Researcher: An aspartate sits among the leucines and lysines of a helix in our target, cytochrome P460 from Pseudomonadota. How does our nanobody meet it?

The target sequence is: MKTTLPVSPTSRAQAPGAPQAKRNRFGSIGAASLLACAIGFTPALHAKEIAVGDGSFKCLNDMVKVRHFYVDNLLGNRAATIKVAERGKGKYPPGSVVQLIPGEVMVKHPDGFNPATRDWEFFELDVSKDGSRIRRRGFVDVVNRFGGNCFACHAKARPEFDMVCEIDHGCDPIPITRRMLAALQKTDPRCSAPAALADDDRLALKELDEVLKTMTMPAGPK

The starting nanobody is: QVQLQESGGGLVQAGGSLRLSCTTSGFFINLGIISWFRQAPGEEREFVGAIDIALGTTDYADSVKGRFTISRDNAKNTFYLQMNSLKTEDTAVYYCAKALVVDNPYNPSEWSYWGQGTQVTVSS

Predicted starting complex, target first:
Amino acid sequence: MKTTLPVSPTSRAQAPGAPQAKRNRFGSIGAASLLACAIGFTPALHAKEIAVGDGSFKCLNDMVKVRHFYVDNLLGNRAATIKVAERGKGKYPPGSVVQLIPGEVMVKHPDGFNPATRDWEFFELDVSKDGSRIRRRGFVDVVNRFGGNCFACHAKARPEFDMVCEIDHGCDPIPITRRMLAALQKTDPRCSAPAALADDDRLALKELDEVLKTMTMPAGPK
Amino acid sequence: QVQLQESGGGLVQAGGSLRLSCTTSGFFINLGIISWFRQAPGEEREFVGAIDIALGTTDYADSVKGRFTISRDNAKNTFYLQMNSLKTEDTAVYYCAKALVVDNPYNPSEWSYWGQGTQVTVSS
Repeated sequence: MKTTLPVSPTSRAQAPGAPQAKRNRFGSIGAASLLACAIGFTPALHAKEIAVGDGSFKCLNDMVKVRHFYVDNLLGNRAATIKVAERGKGKYPPGSVVQLIPGEVMVKHPDGFNPATRDWEFFELDVSKDGSRIRRRGFVDVVNRFGGNCFACHAKARPEFDMVCEIDHGCDPIPITRRMLAALQKTDPRCSAPAALADDDRLALKELDEVLKTMTMPAGPK
Repeated sequence: QVQLQESGGGLVQAGGSLRLSCTTSGFFINLGIISWFRQAPGEEREFVGAIDIALGTTDYADSVKGRFTISRDNAKNTFYLQMNSLKTEDTAVYYCAKALVVDNPYNPSEWSYWGQGTQVTVSS
């Protein structure tokens, strides 16, 4: 009797996103006879790395806002990313995008892709009305426009926060207020319908300009 | 963090043309407003024109409208002031300036970052 389908194991017994050598070579059909060819449904499910290009990054208003930052998932698993972000702790799933301001973003690669950064890659973007352009990308050596090393700051988050910095996560404080961040997020030029700036938003941006004159960021690891 | 550097100044005959450049670097280089100001000896800084970086919209002082044009080259993070039909009264040090937001562009105190200036001399 052929009551097949697939539950066996197969679509998830193995972790996503590894080199093709990490695909499950053995299907759920019995190994005894039985080295079943697990060929049928696994290759497409085991992308080794996430392809990230300029088109991967979009207007903040097309992402999901969680408290003071925005999230998405490049593999389509947005709901899982939102769940971790709303909980405020735990491991972000592969494909997760976390973005605070338009020019800086981090992307979660498949489990084990780069253990030193908990599989996070950091990106510096040039953003405009025409979209995003990746200016810099990497794991440990990306220096943001403020002169700060992305990894050096995010690595100070306690382990339960998975490199994501919020108040009391262990990261160094920055002299940028929530009002400044909210105003800056409204200025995202990638959005075709940018939010109007209220008087308080304009004041916050003027104050941000003053902060930026003296702002320093932690140096990277040596 | 934000740095501005003007170039392209020099000596030019009245009726001639000159193009100034403002090269930008640092935080939020793709956001805010870039402006040009000028200062003749013994005078205060005078607004020349501005461009919204993200939108590309421009505004000009009446004294230069139709003669001066602001443009950008996003690939180089560079903004230009094209000055045509130059007059002796255009002789000044020209500055570029930047801010994230500006309510009164004519007021120099509203601009957060300034270049060092470049001299333009228009001879008759």

Modeller: Its CDR3 loop hydrogen-bonds to that residue, Asp209, while CDR1 covers target Phe146 and Leu212 and CDR2 meets target Pro189. All structures and binding effects here are computed and would need experiments to confirm them. Numbering is sequential along each chain; mutated residues are the binder's, and their contact partners are the target's.

Researcher: Phe28 rests on Leu184 and Leu212, and Val101 on Arg202, Leu205 and Lys206. Does Phe28Leu+Val101Leu cost us anything?

Modeller: Yes, predicted binding drops. Leu28 trades Leu184 for Phe146, Leu101 loses Leu205, and binder Phe27 and Val102 also lose contacts. Shape probably matters as well as hydrophobicity.

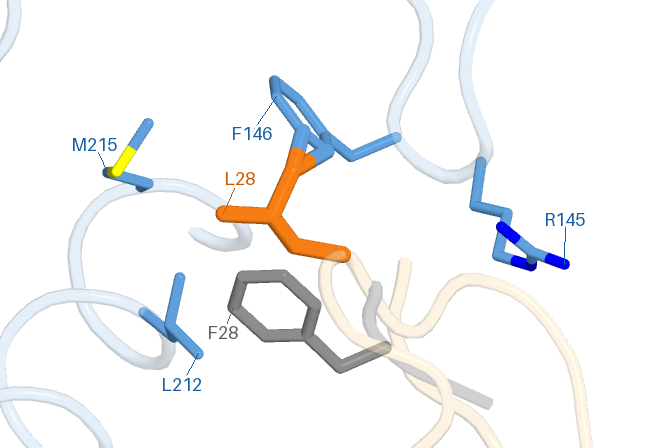
Phe28Leu near target Phe146 and Leu212, with the old side chain overlaid in gray, the new in orange and the target in blue. The close-ups each come from a single predicted structure, whose polar contacts are dashed; the text follows the consensus of the predictions, so the two can differ.

Researcher: Asn30 touches Asp126, and Asp103 forms salt bridges with Arg202 and Lys206. Does Phe28Trp+Asn30Lys+Asp103Gln strengthen or weaken binding?

Modeller: It is predicted to weaken it greatly. No reliable pose emerges, so contacts cannot explain why, though glutamine lacks the charge for those bridges.

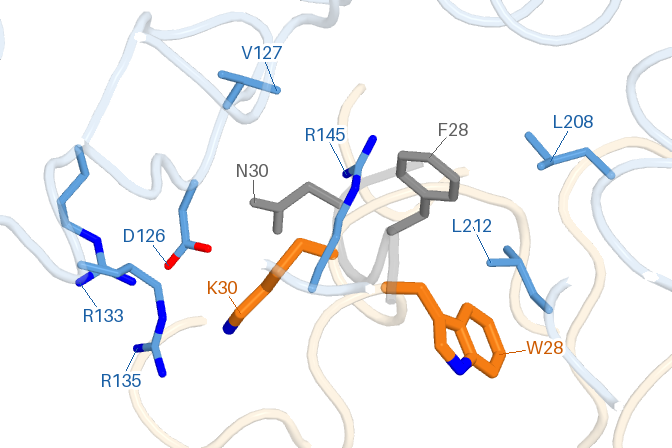
Asn30Lys and Phe28Trp with target Asp126, Arg145 and Leu212.

Researcher: Leu31 lies against Pro189, while Leu55 has no stable partner. Would Leu31Ile+Leu55Tyr mature affinity?

Modeller: Yes, by prediction, and it becomes the current lead. The pose shifts, Ile31 grazes Leu184, and Tyr55 covers Pro189 and Pro194. Aromatic rings stack well on prolines, a plausible reason, although neither mutation is isolated.

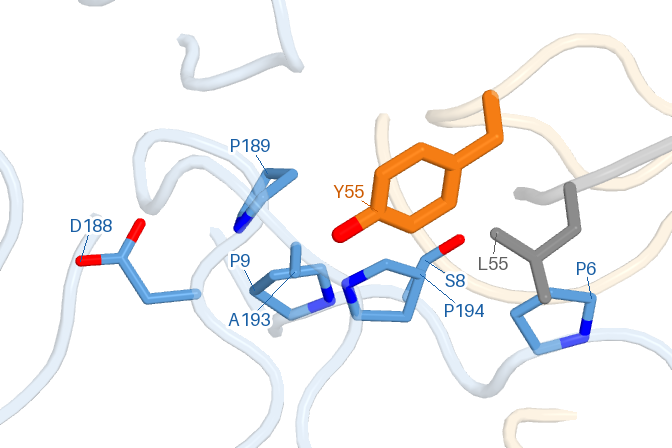
Leu55Tyr with target Asp188, Pro189 and Pro194.

Researcher: Asn30 hydrogen-bonds to Asp126, and Pro105 makes no lasting contact. Is Asn30Asp+Pro105Ile at least as good as the current lead?

Modeller: It matches it in predicted binding but is not kept. Asp30 bonds to the Val127 backbone and pairs with Arg145, perhaps offset by repulsion from Asp126. Ile105 stays unengaged, and binder Tyr55 loses Pro194.

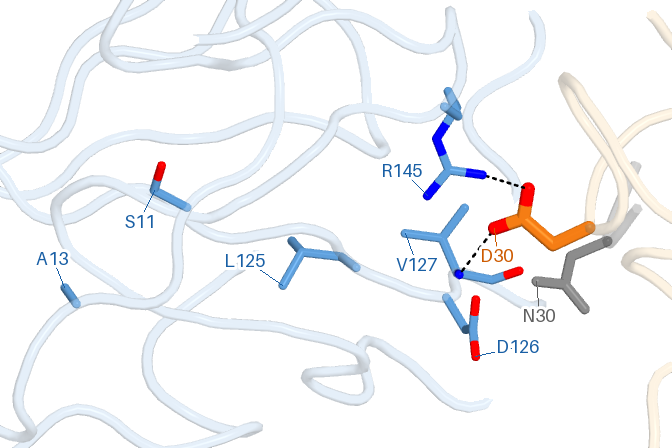
Asn30Asp with target Asp126, Val127 and Arg145.

Researcher: Gly26 brushes Arg145, Asp103 holds its salt bridges, and Asn104 has no partner. Does Gly26Glu+Asp103His+Asn104Lys gain affinity?

Modeller: No, modelled affinity falls. In a shifted pose Glu26 pairs with Arg136, but His103 only skims Arg202 and Lys104 finds nothing. Removing an acid beside that basic patch likely hurts.

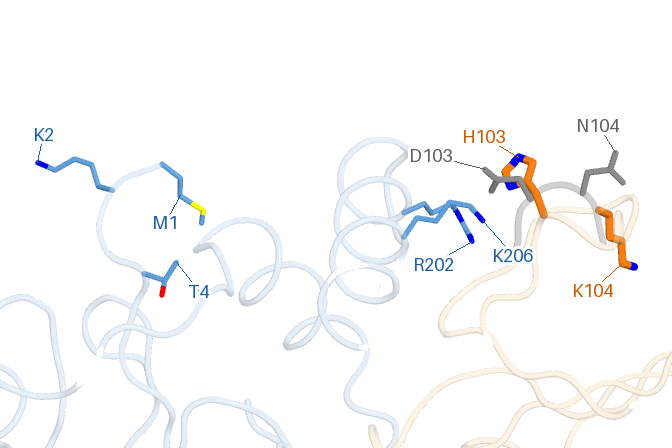
Asp103His and Asn104Lys with target Arg202 and Lys206.

Researcher: Phe28 now sits on Phe146 and Leu212, Ile29 grazes Arg145, and Tyr55 covers the prolines. What is your estimate for Phe28Ile+Ile29Pro+Tyr55Leu?

Modeller: It weakens binding, by this estimate. The binder moves, leaving Ile28 and Pro29 just reaching Arg145, and Leu55 just reaching Lys129. Lost aromatic packing is a likely cause.

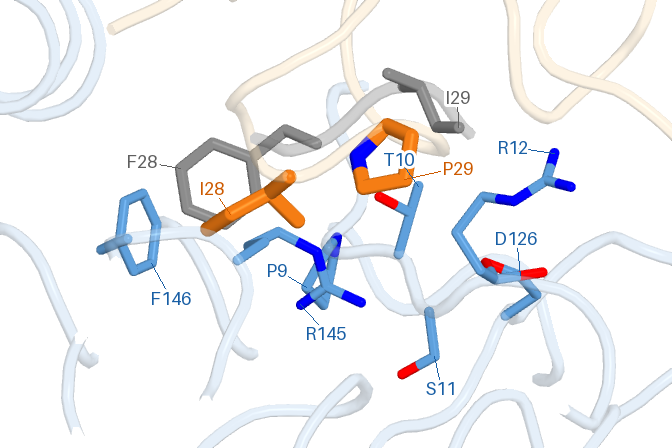
Phe28Ile and Ile29Pro with target Arg145 and Phe146.

Researcher: Ala54 touches Pro189, Tyr106 has no stable partner, and Ser112 hydrogen-bonds to Asp209. Does Ala54Asn+Tyr106Trp+Ser112Ala cost anything?

Modeller: No, predicted binding holds, and the current lead stays. Despite a shift, Asn54 still meets Pro189 and Trp106 remains free. Ala112 keeps the packing on Asp209 and a backbone bond to Lys213, suggesting the serine hydroxyl is dispensable.

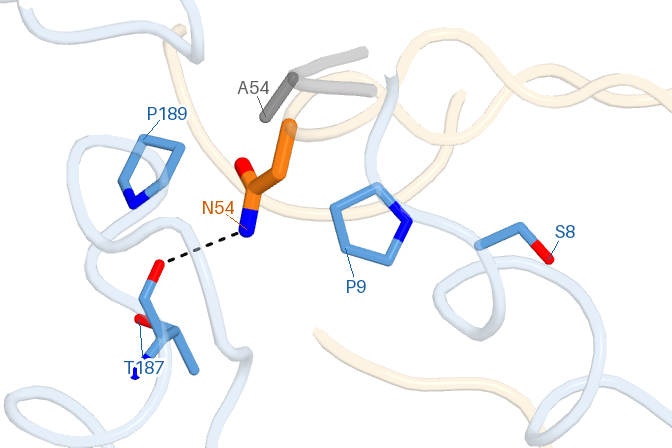
Ala54Asn with target Thr187 and Pro189.

Researcher: Ala54 and Tyr55 share Pro189, while Gly56 is unengaged. Is Ala54Ser+Tyr55Gly+Gly56Asp predicted to bind more strongly or more weakly?

Modeller: More weakly. The pose changes and Asp56 pairs with Lys129, but Ser54 and Gly55 lose hold of the target. The new salt bridge apparently cannot replace the proline packing.

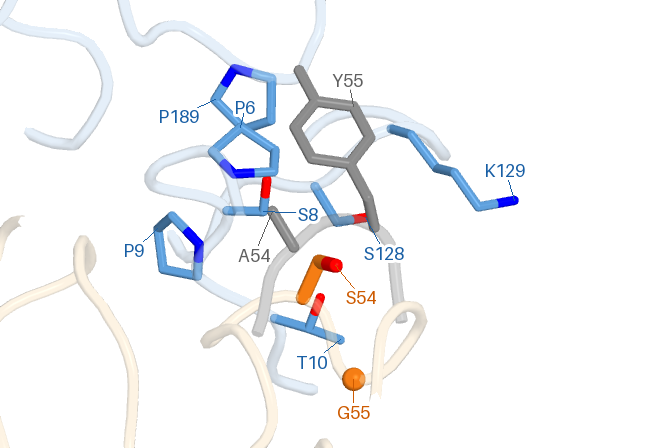
Ala54Ser and Tyr55Gly with target Lys129 and Pro189.

Researcher: Asn30 bonds to Asp126, and Ser112 to Asp209. Would Asn30Asp+Ser112Ala count as affinity maturation?

Modeller: Yes, computed affinity improves, making this the current lead. Asp30 engages Arg145 and the Val127 backbone despite nearby Asp126, and Ala112 rests on Asp209. Each mutation appears earlier in a neutral mutant, and the contacts don't explain why this pairing does better.

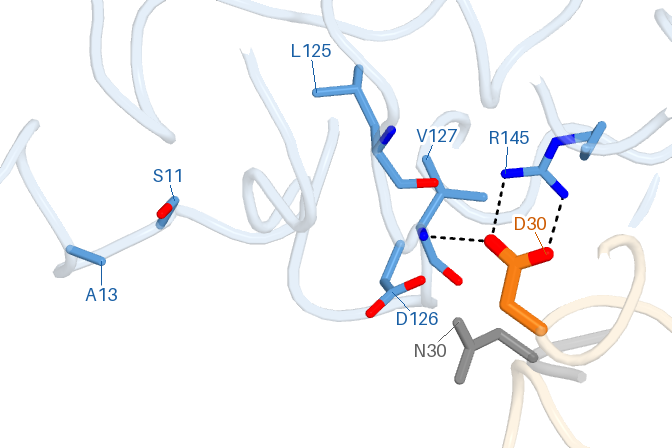
Asn30Asp with target Asp126, Val127 and Arg145.

Researcher: Val101 lies along Arg202, Leu205 and Lys206, and Glu110 brushes Lys206. I need to at least match the current lead. Does Val101Glu+Glu110Asp clear that bar?

Modeller: No, it is predicted to fall short. Asp110 sits free and Glu101 pairs with Arg202, but in the shifted pose binder Val102 and Asp103 lose their bonds to that arginine. The acids may compete for it.

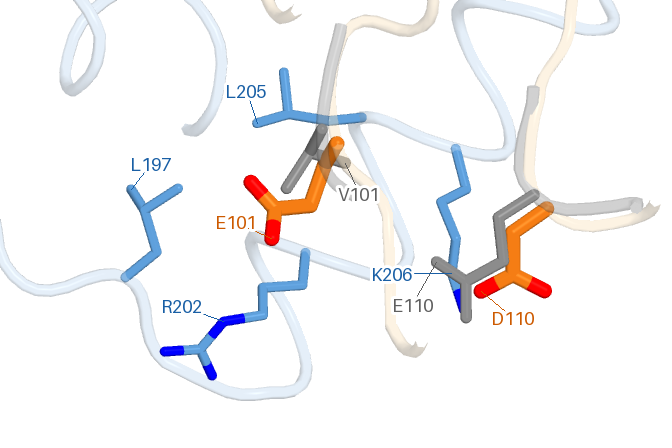
Val101Glu and Glu110Asp with target Arg202, Leu205 and Lys206.

Researcher: Phe27 and Phe28 contact Arg145 and Phe146, with Phe28 also reaching Leu184 and Leu212. Ile31 skims Leu184 and Thr187. Does Phe27Tyr+Phe28Asn+Ile31Tyr gain affinity?

Modeller: No, predicted affinity is about unchanged, and it is not carried forward. Asn28 merely grazes Arg145, but as the binder shifts, Tyr27 adds Gly147, Tyr31 settles on Thr187, and binder Ile29 takes over Leu212. These may compensate for the missing ring.

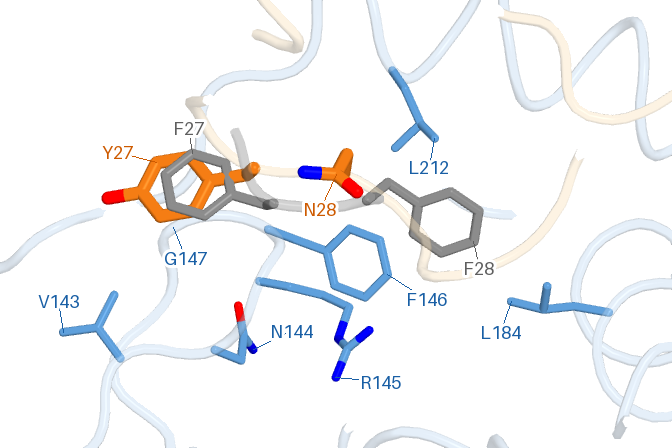
Phe27Tyr and Phe28Asn with target Arg145, Phe146, Gly147 and Leu212.

Researcher: Neither Ile34 nor Pro105 consistently touches the target. What is your best estimate for Ile34Leu+Pro105Ile?

Modeller: Binding is preserved, by this estimate, and the current lead stands. Both replacements also stay clear of the target, which probably explains it.

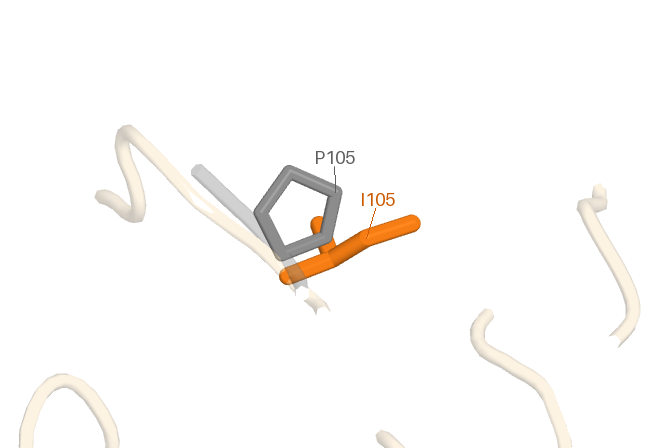
Pro105Ile, with no target residue close enough to draw.

Researcher: Gly26 now has no partner, Ala54 touches Pro189, and Glu110 grazes Lys206. Does Gly26Arg+Ala54Gly+Glu110Asp cost us binding?

Modeller: No, it gains predicted binding and becomes the current lead. The pose shifts and Gly54 bonds backbone to backbone with Lys129, perhaps helped by glycine's flexibility. Arg26 sits near the like-charged Arg135 and Asp110 is unengaged, but no mutation can take sole credit.

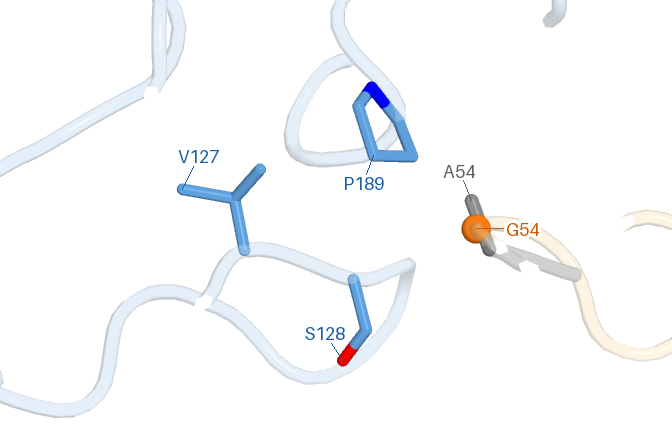
Ala54Gly with target Val127, Ser128 and Pro189.

Researcher: Arg26 and Gly54 sit as you describe, and the Val102 backbone bonds to Arg202. Does Arg26Leu+Gly54Ala+Val102Tyr strengthen or weaken binding?

Modeller: It is predicted to weaken it. Leu26 has no partner, Tyr102 keeps the backbone bond and adds Leu5, and Ala54 exchanges Lys129 for Arg12 and Pro189. Binder Tyr55 slips off Pro194, so a displaced CDR2 may be responsible.

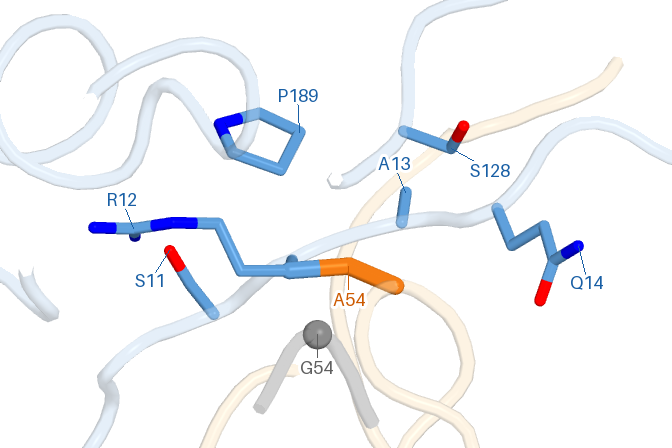
Gly54Ala with target Arg12, Ser128 and Pro189.

Researcher: Leu100 nestles against Leu205, Leu208 and Asp209, and Val102 bonds to Arg202. Would Leu100Val+Val102Gln mature affinity?

Modeller: No, it sharply erodes predicted affinity. Both positions keep their backbone bonds, but the shorter Val100 misses Leu208. That suggests leucine's reach matters, though Gln102 may share the blame.

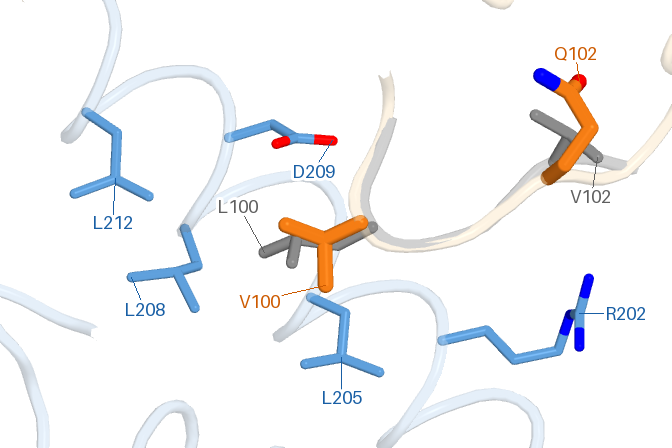
Leu100Val and Val102Gln with target Arg202, Leu205, Leu208 and Asp209.

Researcher: Ile31 now touches target Pro102, and Gly54 bonds to Lys129. Does Ile31Leu+Gly54Asp at least equal the current lead?

Modeller: No, its predicted binding falls far short. The pose moves, Leu31 goes to Leu184, and Asp54 meets Pro189 without the Lys129 bond. Losing that bond while placing a charge against proline could be costly.

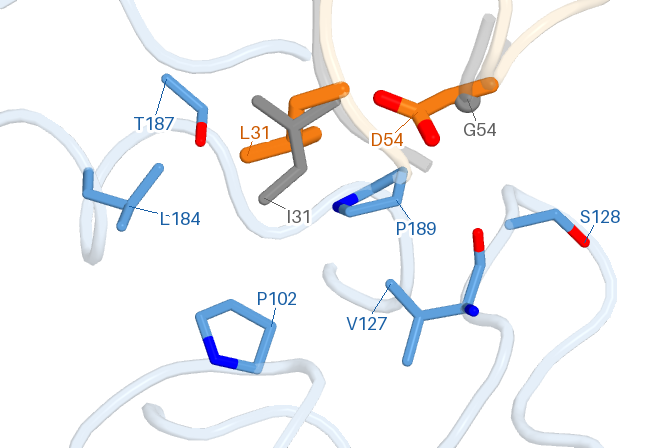
Gly54Asp and Ile31Leu with target Pro102, Leu184 and Pro189.

Researcher: Asp30 contacts Asp126, Val127 and Arg145, while Tyr113 hydrogen-bonds to Asp209 and leans on Lys213. Is Asp30Pro+Tyr113Phe a gain in affinity?

Modeller: No, modelled affinity stays about level, and it is not kept. Pro30 rests on Arg145, Phe113 on Asp209, Leu212 and Lys213, and the binder's Phe28 backbone bonds to Arg145. New contacts and relief from Asp126 repulsion may balance the lost polar bonds.

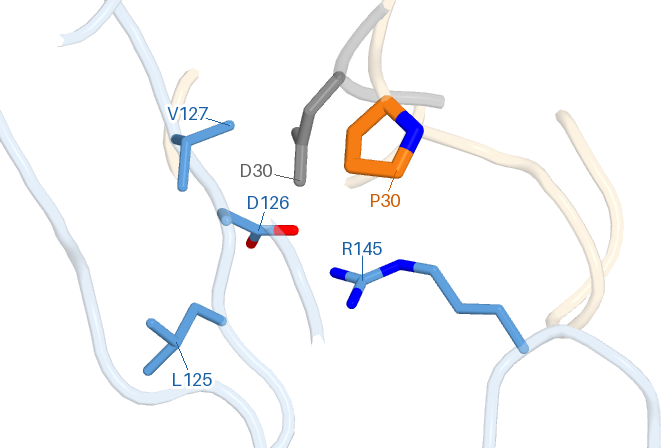
Asp30Pro with target Asp126, Val127 and Arg145.

Researcher: Which design is best overall?

Modeller: The one carrying Gly26Arg+Asn30Asp+Leu31Ile+Ala54Gly+Leu55Tyr+Glu110Asp+Ser112Ala. It is predicted to bind far better than the start, with a confidently modelled interface.

Its sequence is: QVQLQESGGGLVQAGGSLRLSCTTSRFFIDIGIISWFRQAPGEEREFVGAIDIGYGTTDYADSVKGRFTISRDNAKNTFYLQMNSLKTEDTAVYYCAKALVVDNPYNPSDWAYWGQGTQVTVSS

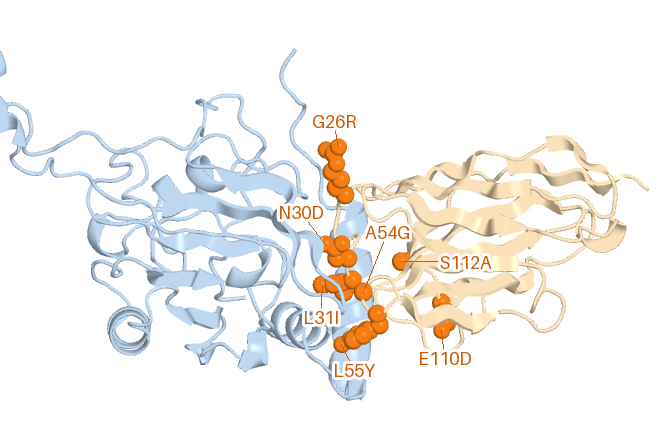
The final complex, with the target pale blue, the binder pale orange and side chains that differ from the start as orange spheres.

Researcher: What does this target want from a binder?

Modeller: Along the target helix, the predictions favor a leucine at binder position 100 reaching Leu208, a compact hydrophobic residue at 101, and an acid at 103 for Arg202 and Lys206. Binder positions 112 and 113 pack around Asp209, apparently without needing their hydroxyls.

In CDR2, they favor glycine at 54 for the backbone bond to Lys129 and tyrosine at 55 over Pro189 and Pro194. In CDR1, they favor hydrophobic cover for target Phe146 and Leu212, here from Phe27 and Phe28. Binder Asp30 suits Arg145 but seems replaceable.

Because the mutations come in groups, these preferences are inferences. They argue against shortening binder position 100, putting an acid at 101 or 54, removing the charge at 103, or dropping the rings at 28 and 55 with nothing to replace their packing.